Changes to a minibinder against a TraR/DksA family regulator

An arginine projects from a helix of the target, a TraR/DksA family transcriptional regulator from Bacteroidota, toward a pair of acidic side chains on a 69-residue minibinder. All structures and binding outcomes here are computed, and none has been tested experimentally.

Target: MTIEEKKVLKSRLESKIKRTRVKIERMEEMTQPIGPENAIGRVSRMDAINNKSVMEAALRSSRKELDEMESAWRHIDNDPNFGKCERCHNEIPFKRLAVMPGSRYCVHCA

Starting binder: PNFLDRAFKIVFPAIERSGSDELMDEFIPLLLFWEDIIDSGDPELEERHAESILRKLISLYRRARRILQ

Backbone model:
Amino acid sequence: MTIEEKKVLKSRLESKIKRTRVKIERMEEMTQPIGPENAIGRVSRMDAINNKSVMEAALRSSRKELDEMESAWRHIDNDPNFGKCERCHNEIPFKRLAVMPGSRYCVHCA
Amino acid sequence: PNFLDRAFKIVFPAIERSGSDELMDEFIPLLLFWEDIIDSGDPELEERHAESILRKLISLYRRARRILQ
């Protein structure tokens, strides 16, 4: 990976980490427990339960993405294996890293 | 909006698998444009551009799928 490519990637990581932290914070606020207030019906109560489950899954996924990006941030300058697919060990294409800077796998192994 | 984030995540791997540099060169500026809108924090800009962005993503996806056939 060239010096210029690393520079672009660090800029991408920094902005996506910040964006993802804000996203997680907002999702945590929205996953507060459902209050004891009366539901307007059985279908409405089930919809509220389903919406919370979907939001919690999205939160878990976003936390995983953040962890991967934070790990990439810590290692981009000091790990000679940074940017290699952890399954096939081929170089991950730069454009994939630019779009998804926490990526640990190439498109074929992901 | 969450739906555009999902749409970008669906379209990108299809373009990658297609091997088309042309589609990728169209996709990346569109993603960066959307990210700038999100970073602005302006819901009017998000609403104004959401349909146009989605249409471009659908076009890119269909073109990538055609190559993969």
């Amino acid at each position: 990976m060239t010096i210029e490519e690393k520079k672009v990637l660090k800029s991408r990581l920094e902005s996506k980490i910040k964006r993802t932290r804000v996203k997680i914070e907002r999702m945590e606020e929205m996953t507060q427990p459902i209050g004891p207030e009366n539901a307007i019906g059985r279908v409405s109560r089930m919809d509220a339960i389903n919406n919370k489950s979907v939001m919690e899954a999205a939160l878990r996924s976003s936390r995983k993405e953040l962890d991967e990006m934070e790990s990439a941030w810590r290692h981009i300058d000091n790990d000679p294996n940074f940017g290699k697919c952890e399954r096939c060990h081929n170089e991950i294409p730069f454009k994939r890293l630019a779009v998804m800077p926490g990526s640990r796998y190439c498109v074929h192994c992901a | 909006p969450n739906f555009l984030d999902r749409a970008f995540k669906i379209v990108f791997p299809a373009i990658e698998r297609s091997g088309s540099d042309e589609l990728m060169d169209e996709f990346i500026p569109l993603l960066l444009f959307w990210e700038d809108i999100i970073d602005s924090g302006d819901p009017e800009l998000e609403e104004r551009h959401a349909e146009s962005i989605l249409r471009k993503l659908i076009s890119l996806y269909r073109r990538a799928r055609r190559i993969l056939q």

That arginine is the target's Arg19, paired with binder Glu35 and Asp39. Nearby lie target Arg12, Lys16 and Lys23, while another part of the site combines basic Lys95 and Arg96 with nonpolar Val99, Met100 and Val107. The binder meets them with its first two helices. Each design alters the incumbent, the best binder so far, and is compared with it.

Design 1. Due to D5F, I28S, L32A and E35K, the predicted interaction is severely undermined. No reliable pose emerges, and the starting binder stays. Its Glu35 forms salt bridges with target Arg12, Lys16 and Arg19, so lysine there plausibly brings repulsion. Serine also shortens the side chain lying against target Lys95.

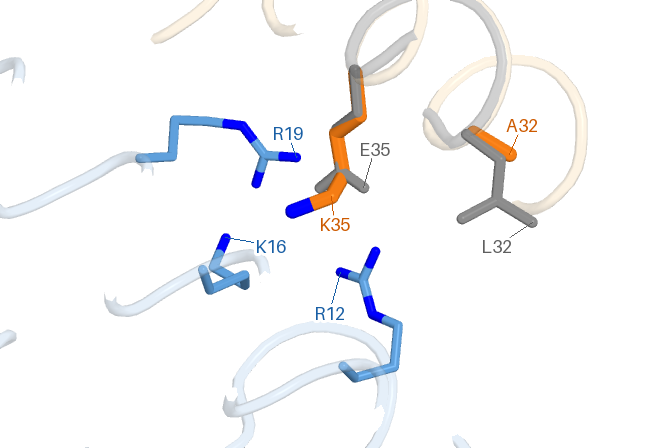
E35K and L32A overlaid on the earlier pose near target Arg12, Lys16 and Arg19, with old side chains gray, new ones orange and target residues blue. Throughout, dashed lines are the polar contacts of just the one model drawn; only those that persist from model to model count as bonds in the text.

Design 2. When P13A and S40T are applied, binding should strengthen. Both changes carry forward. Neither new residue holds a contact, and binder Arg17 loses its hydrogen bond to the backbone of target Val107, so the contacts do not explain the gain. Replacing proline may steady the first helix.

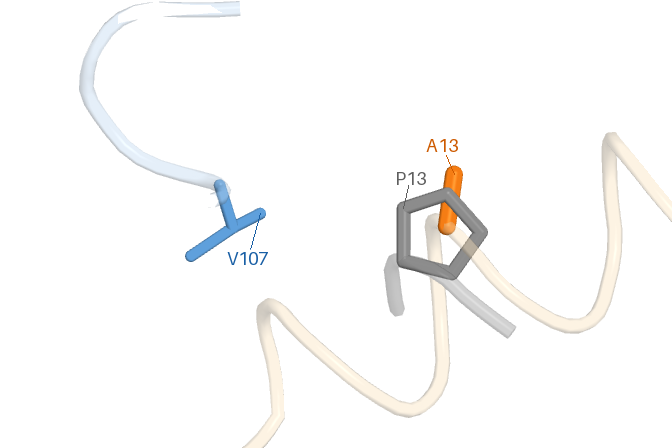
P13A beside target Val107.

Design 3. For F12I, E16W, I28D and G41D together, the computed call is strongly unfavorable. Binder Trp16 spreads across target Ile92, Arg96, Met100, Ser103 and Val107 but gives up the glutamate's salt bridge to Arg96, which Ile12 also stops touching. New salt bridges, binder Asp28 to target Arg12 and binder Asp21 to Arg96, apparently fail to compensate.

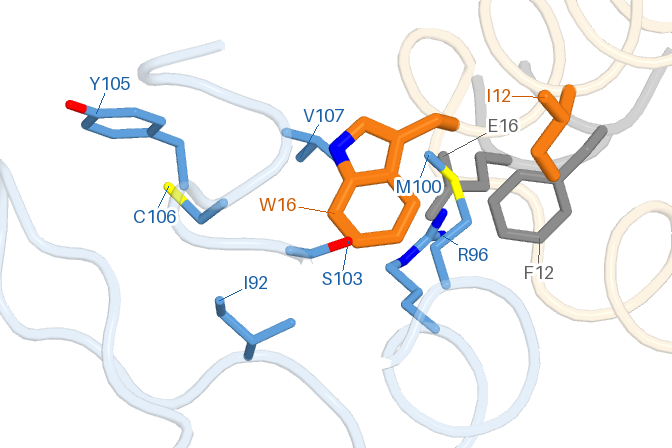
E16W and F12I among target residues including Ile92, Arg96, Met100 and Val107.

Design 4. Predicted affinity for the D5N, D25A, I38Y variant goes down sharply. Its placement is uncertain. The incumbent's Asp5 and Asp25 pair with target Lys23 and Lys95, and both charges are removed. Tyrosine may also crowd target Arg19, though these effects cannot be separated.

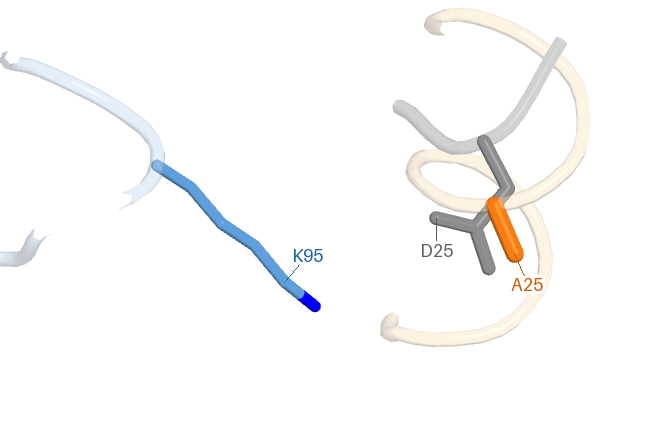
D25A beside target Lys95.

Design 5. Consider P29A, I38V and K56R. Relative to the incumbent, modeled affinity is raised, and all three are kept. Binder Val38 rests against target Arg19 as isoleucine did, and binder Leu32 now leans on target Arg12. Positions 29 and 56 make no lasting contact. Removing a proline could help the second helix, but no change is isolated.

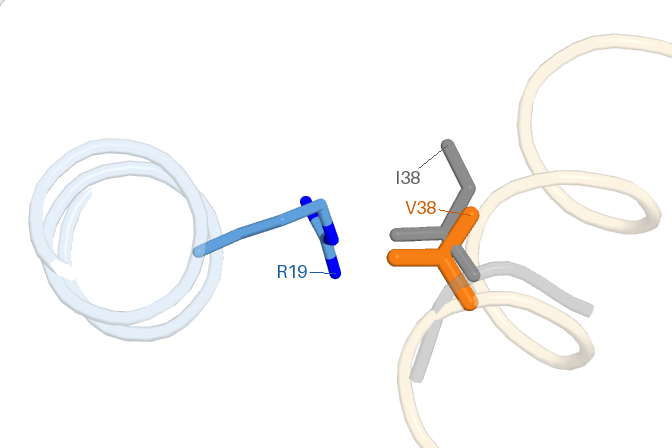
I38V beside target Arg19.

Design 6. Expected binding with F12E and E16Q worsens greatly. The complex has no dependable model. In the incumbent, Phe12 covers target Arg96, Val99 and Met100, while Glu16 pairs with Arg96. Putting a charge on that nonpolar patch and neutralizing the neighboring salt bridge could both be costly.

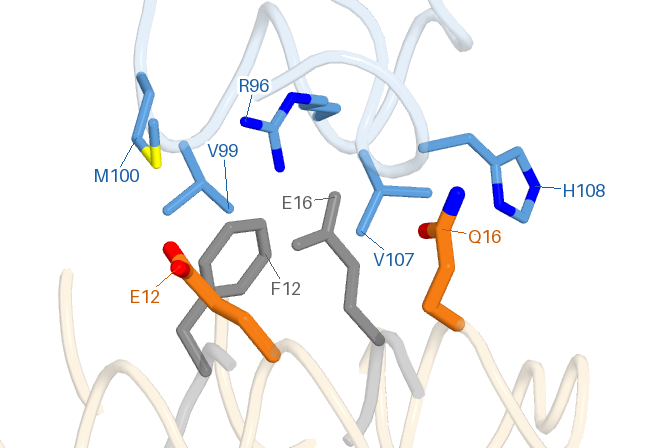
F12E and E16Q overlaid on the earlier pose near target Arg96, Val99, Met100 and Val107.

Design 7. Due to D5H, I28S, E35F and V38G, the modeled interaction is badly undermined. The binder docks differently: its Phe35 moves to target Met30, Ile49 and Met55, and its Ser28 hydrogen-bonds to target Lys23. The old salt bridges from positions 5 and 35 are gone, which suggests they help set the original orientation.

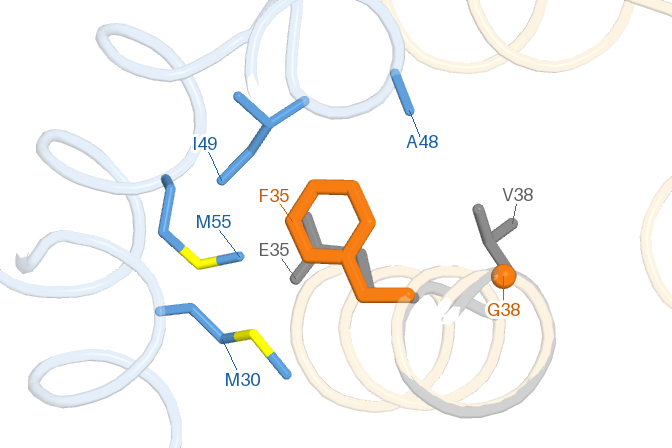
E35F and V38G near target Met30, Ala48, Ile49 and Met55, with the old binder overlaid on the new pose.

Design 8. When P1L, D21T and E35R are applied, binding should weaken substantially. No trustworthy pose remains. The incumbent's Pro1 touches target Val54 and Met55, and its Asp21 only grazes target Lys95. The likelier problem is arginine replacing the acid between target Arg12 and Arg19.

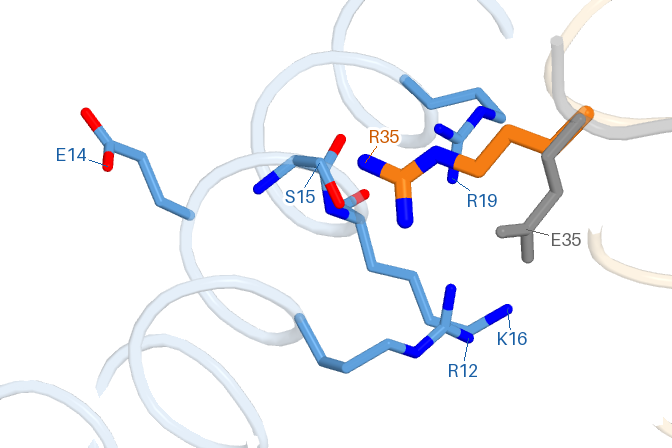
E35R overlaid on the earlier pose near target Arg12, Lys16 and Arg19.

Design 9. P1S with E35Q is evaluated, and the prediction is highly unfavorable. Binder Ser1 lets go of the target. Gln35 trades the salt bridges with target Arg12 and Arg19 for hydrogen bonds to Ser11 and Arg12, and the pose shifts, breaking the link from binder Asp5 to target Lys23. A neutral amide of similar size seems a poor substitute for the charge.

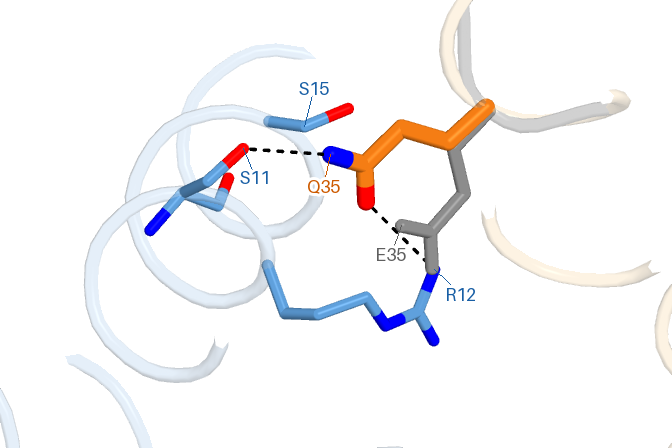
E35Q near target Ser11, Arg12 and Ser15, with the old binder overlaid on the new pose.

Design 10. Predicted affinity for the K9R, E16K, E35D variant falls steeply. The binder cannot be placed with confidence. Its Lys9, which paired with target Glu65, becomes another base, but position 16 now carries the same charge as target Arg96. Aspartate at 35 stays acidic yet may be too short to span target Arg12 and Arg19.

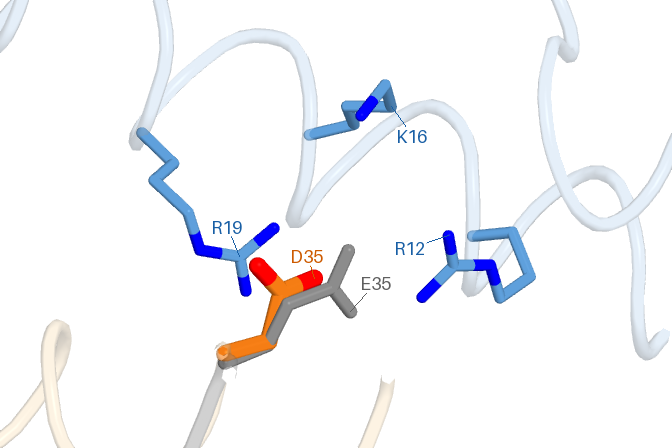
E35D overlaid on the earlier pose near target Arg12, Lys16 and Arg19.

Design 11. Consider F12I, I28M and L32W. Computed affinity drops far below the incumbent's. The pose shifts: binder Ile12 touches target Lys95 and Val99 but misses Arg96 and Met100, and binder Met28 and Leu31 lose Val99. Binder Trp32 gains target Ala98, to no net benefit. Shape appears to matter here as well as hydrophobicity.

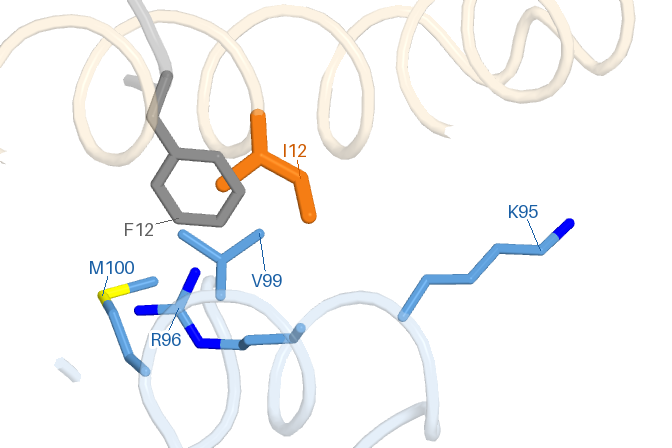
F12I among target Lys95, Arg96, Val99 and Met100.

Design 12. Modeled binding with E16L and E46D deteriorates markedly. The docking is unresolved. Binder Glu46 merely brushes target Arg26 and is replaced by another acid, so suspicion falls on position 16. Leucine could suit target Val107 but cannot form the salt bridge with Arg96.

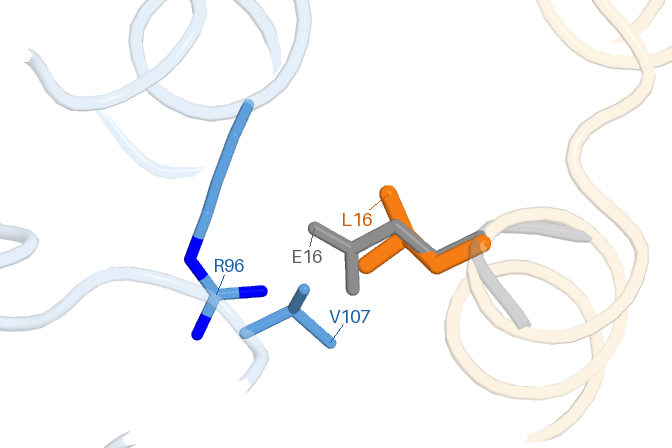
E16L overlaid on the earlier pose near target Arg96 and Val107.

Design 13. Due to P1S, W34Y, E47R and L54M, the predicted interaction is reinforced. This becomes the incumbent. None of the new residues holds onto the target, and the old Pro1 contact with target Val54 and Met55 is lost, leaving the gain unexplained by contacts. Since P1S is tolerated here, E35Q is the probable cause of the loss in design 9.

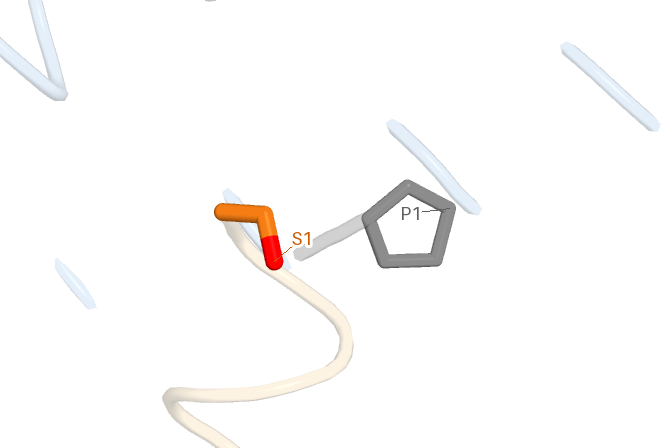
P1S with the old binder overlaid on the new pose and no target residue near enough to draw.

Design 14. When E16D, I28F and L31R are applied, binding should weaken drastically. No convincing complex is obtained. The incumbent's Ile28 and Leu31 both meet target Val99, where a ring may crowd and arginine adds charge beside target Lys95. The shorter acid at 16 may also fall short of target Arg96.

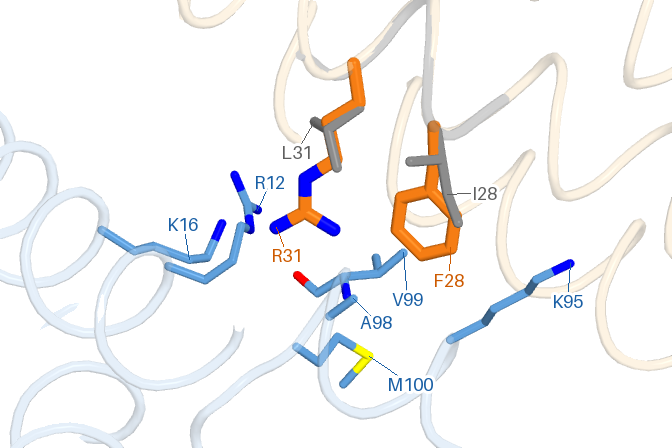
I28F and L31R overlaid on the earlier pose near target Arg12, Lys95, Ala98 and Val99.

Design 15. For R6A with E51A, the computed call is roughly neutral. The incumbent is retained. Neither binder position engages the target consistently before or after, which fits the lack of a clear effect.

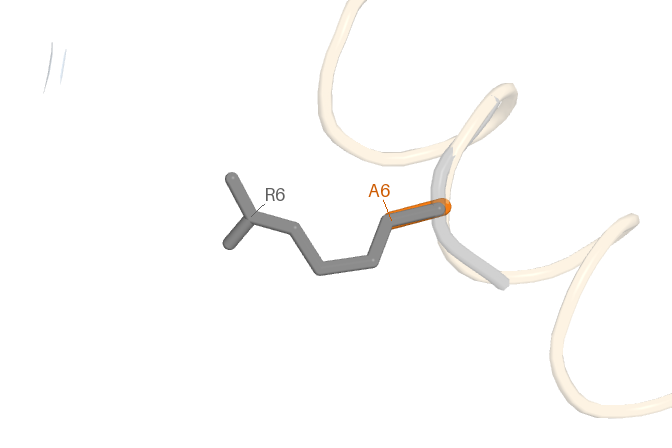
R6A, with no target residue near enough to draw.

Design 16. Predicted affinity for the E16K, F27G, E35M, D39E variant goes down heavily. Its pose is indeterminate. The changes strip away the acids that pair with target Arg96 and Arg12, along with the ring against target Val99. Binder Glu39 keeps a charge that could suit target Arg19, but apparently cannot offset the rest.

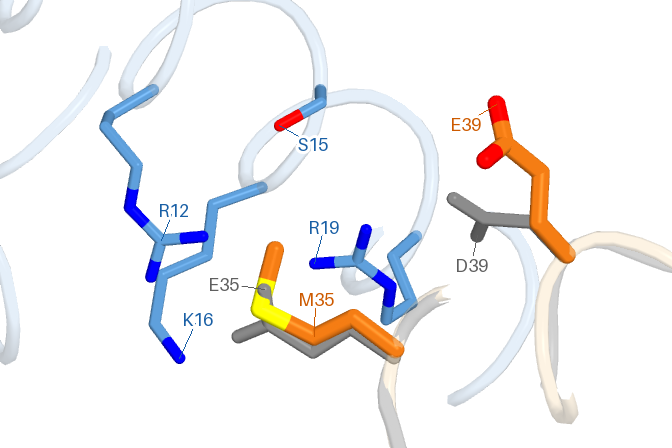
E35M and D39E overlaid on the earlier pose near target Arg12, Ser15, Lys16 and Arg19.

The best binder overall is design 13, carrying P1S, P13A, P29A, W34Y, I38V, S40T, E47R, L54M and K56R. It has a confidently modeled interface and is predicted to bind far better than the start.

Final binder: SNFLDRAFKIVFAAIERSGSDELMDEFIALLLFYEDIVDTGDPELERRHAESIMRRLISLYRRARRILQ

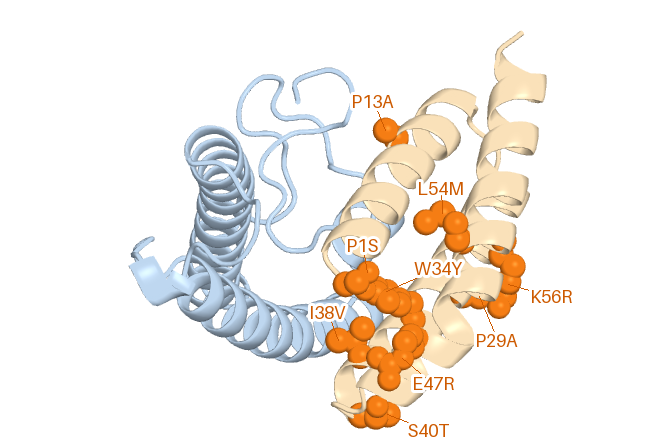
The final complex, with the target pale blue, the binder pale orange and side chains that differ from the start as orange spheres.

The predictions favor acids facing this target's basic residues. Glutamate is preferred at binder position 35, between target Arg12 and Arg19, and at 16, against target Arg96. Every design replacing either fares far worse, even with aspartate, though always alongside other changes. Binder Asp5, Asp25 and Asp39 pair with target Lys23, Lys95 and Arg19, while binder Lys9 meets target Glu65.

The models also favor a fitted nonpolar surface: binder Phe12 over target Arg96, Val99 and Met100, and binder Phe27, Ile28 and Leu31 around Val99. Binder Met24, Leu32 and Val38 lie along target Lys95, Arg12 and Arg19, respectively. The changes to avoid, by these predictions, are neutralizing, reversing or shortening the key glutamates and charging or reshaping the nonpolar cluster. The predicted gains come with that core preserved and changes mostly outside the contacts, including replacement of helical prolines.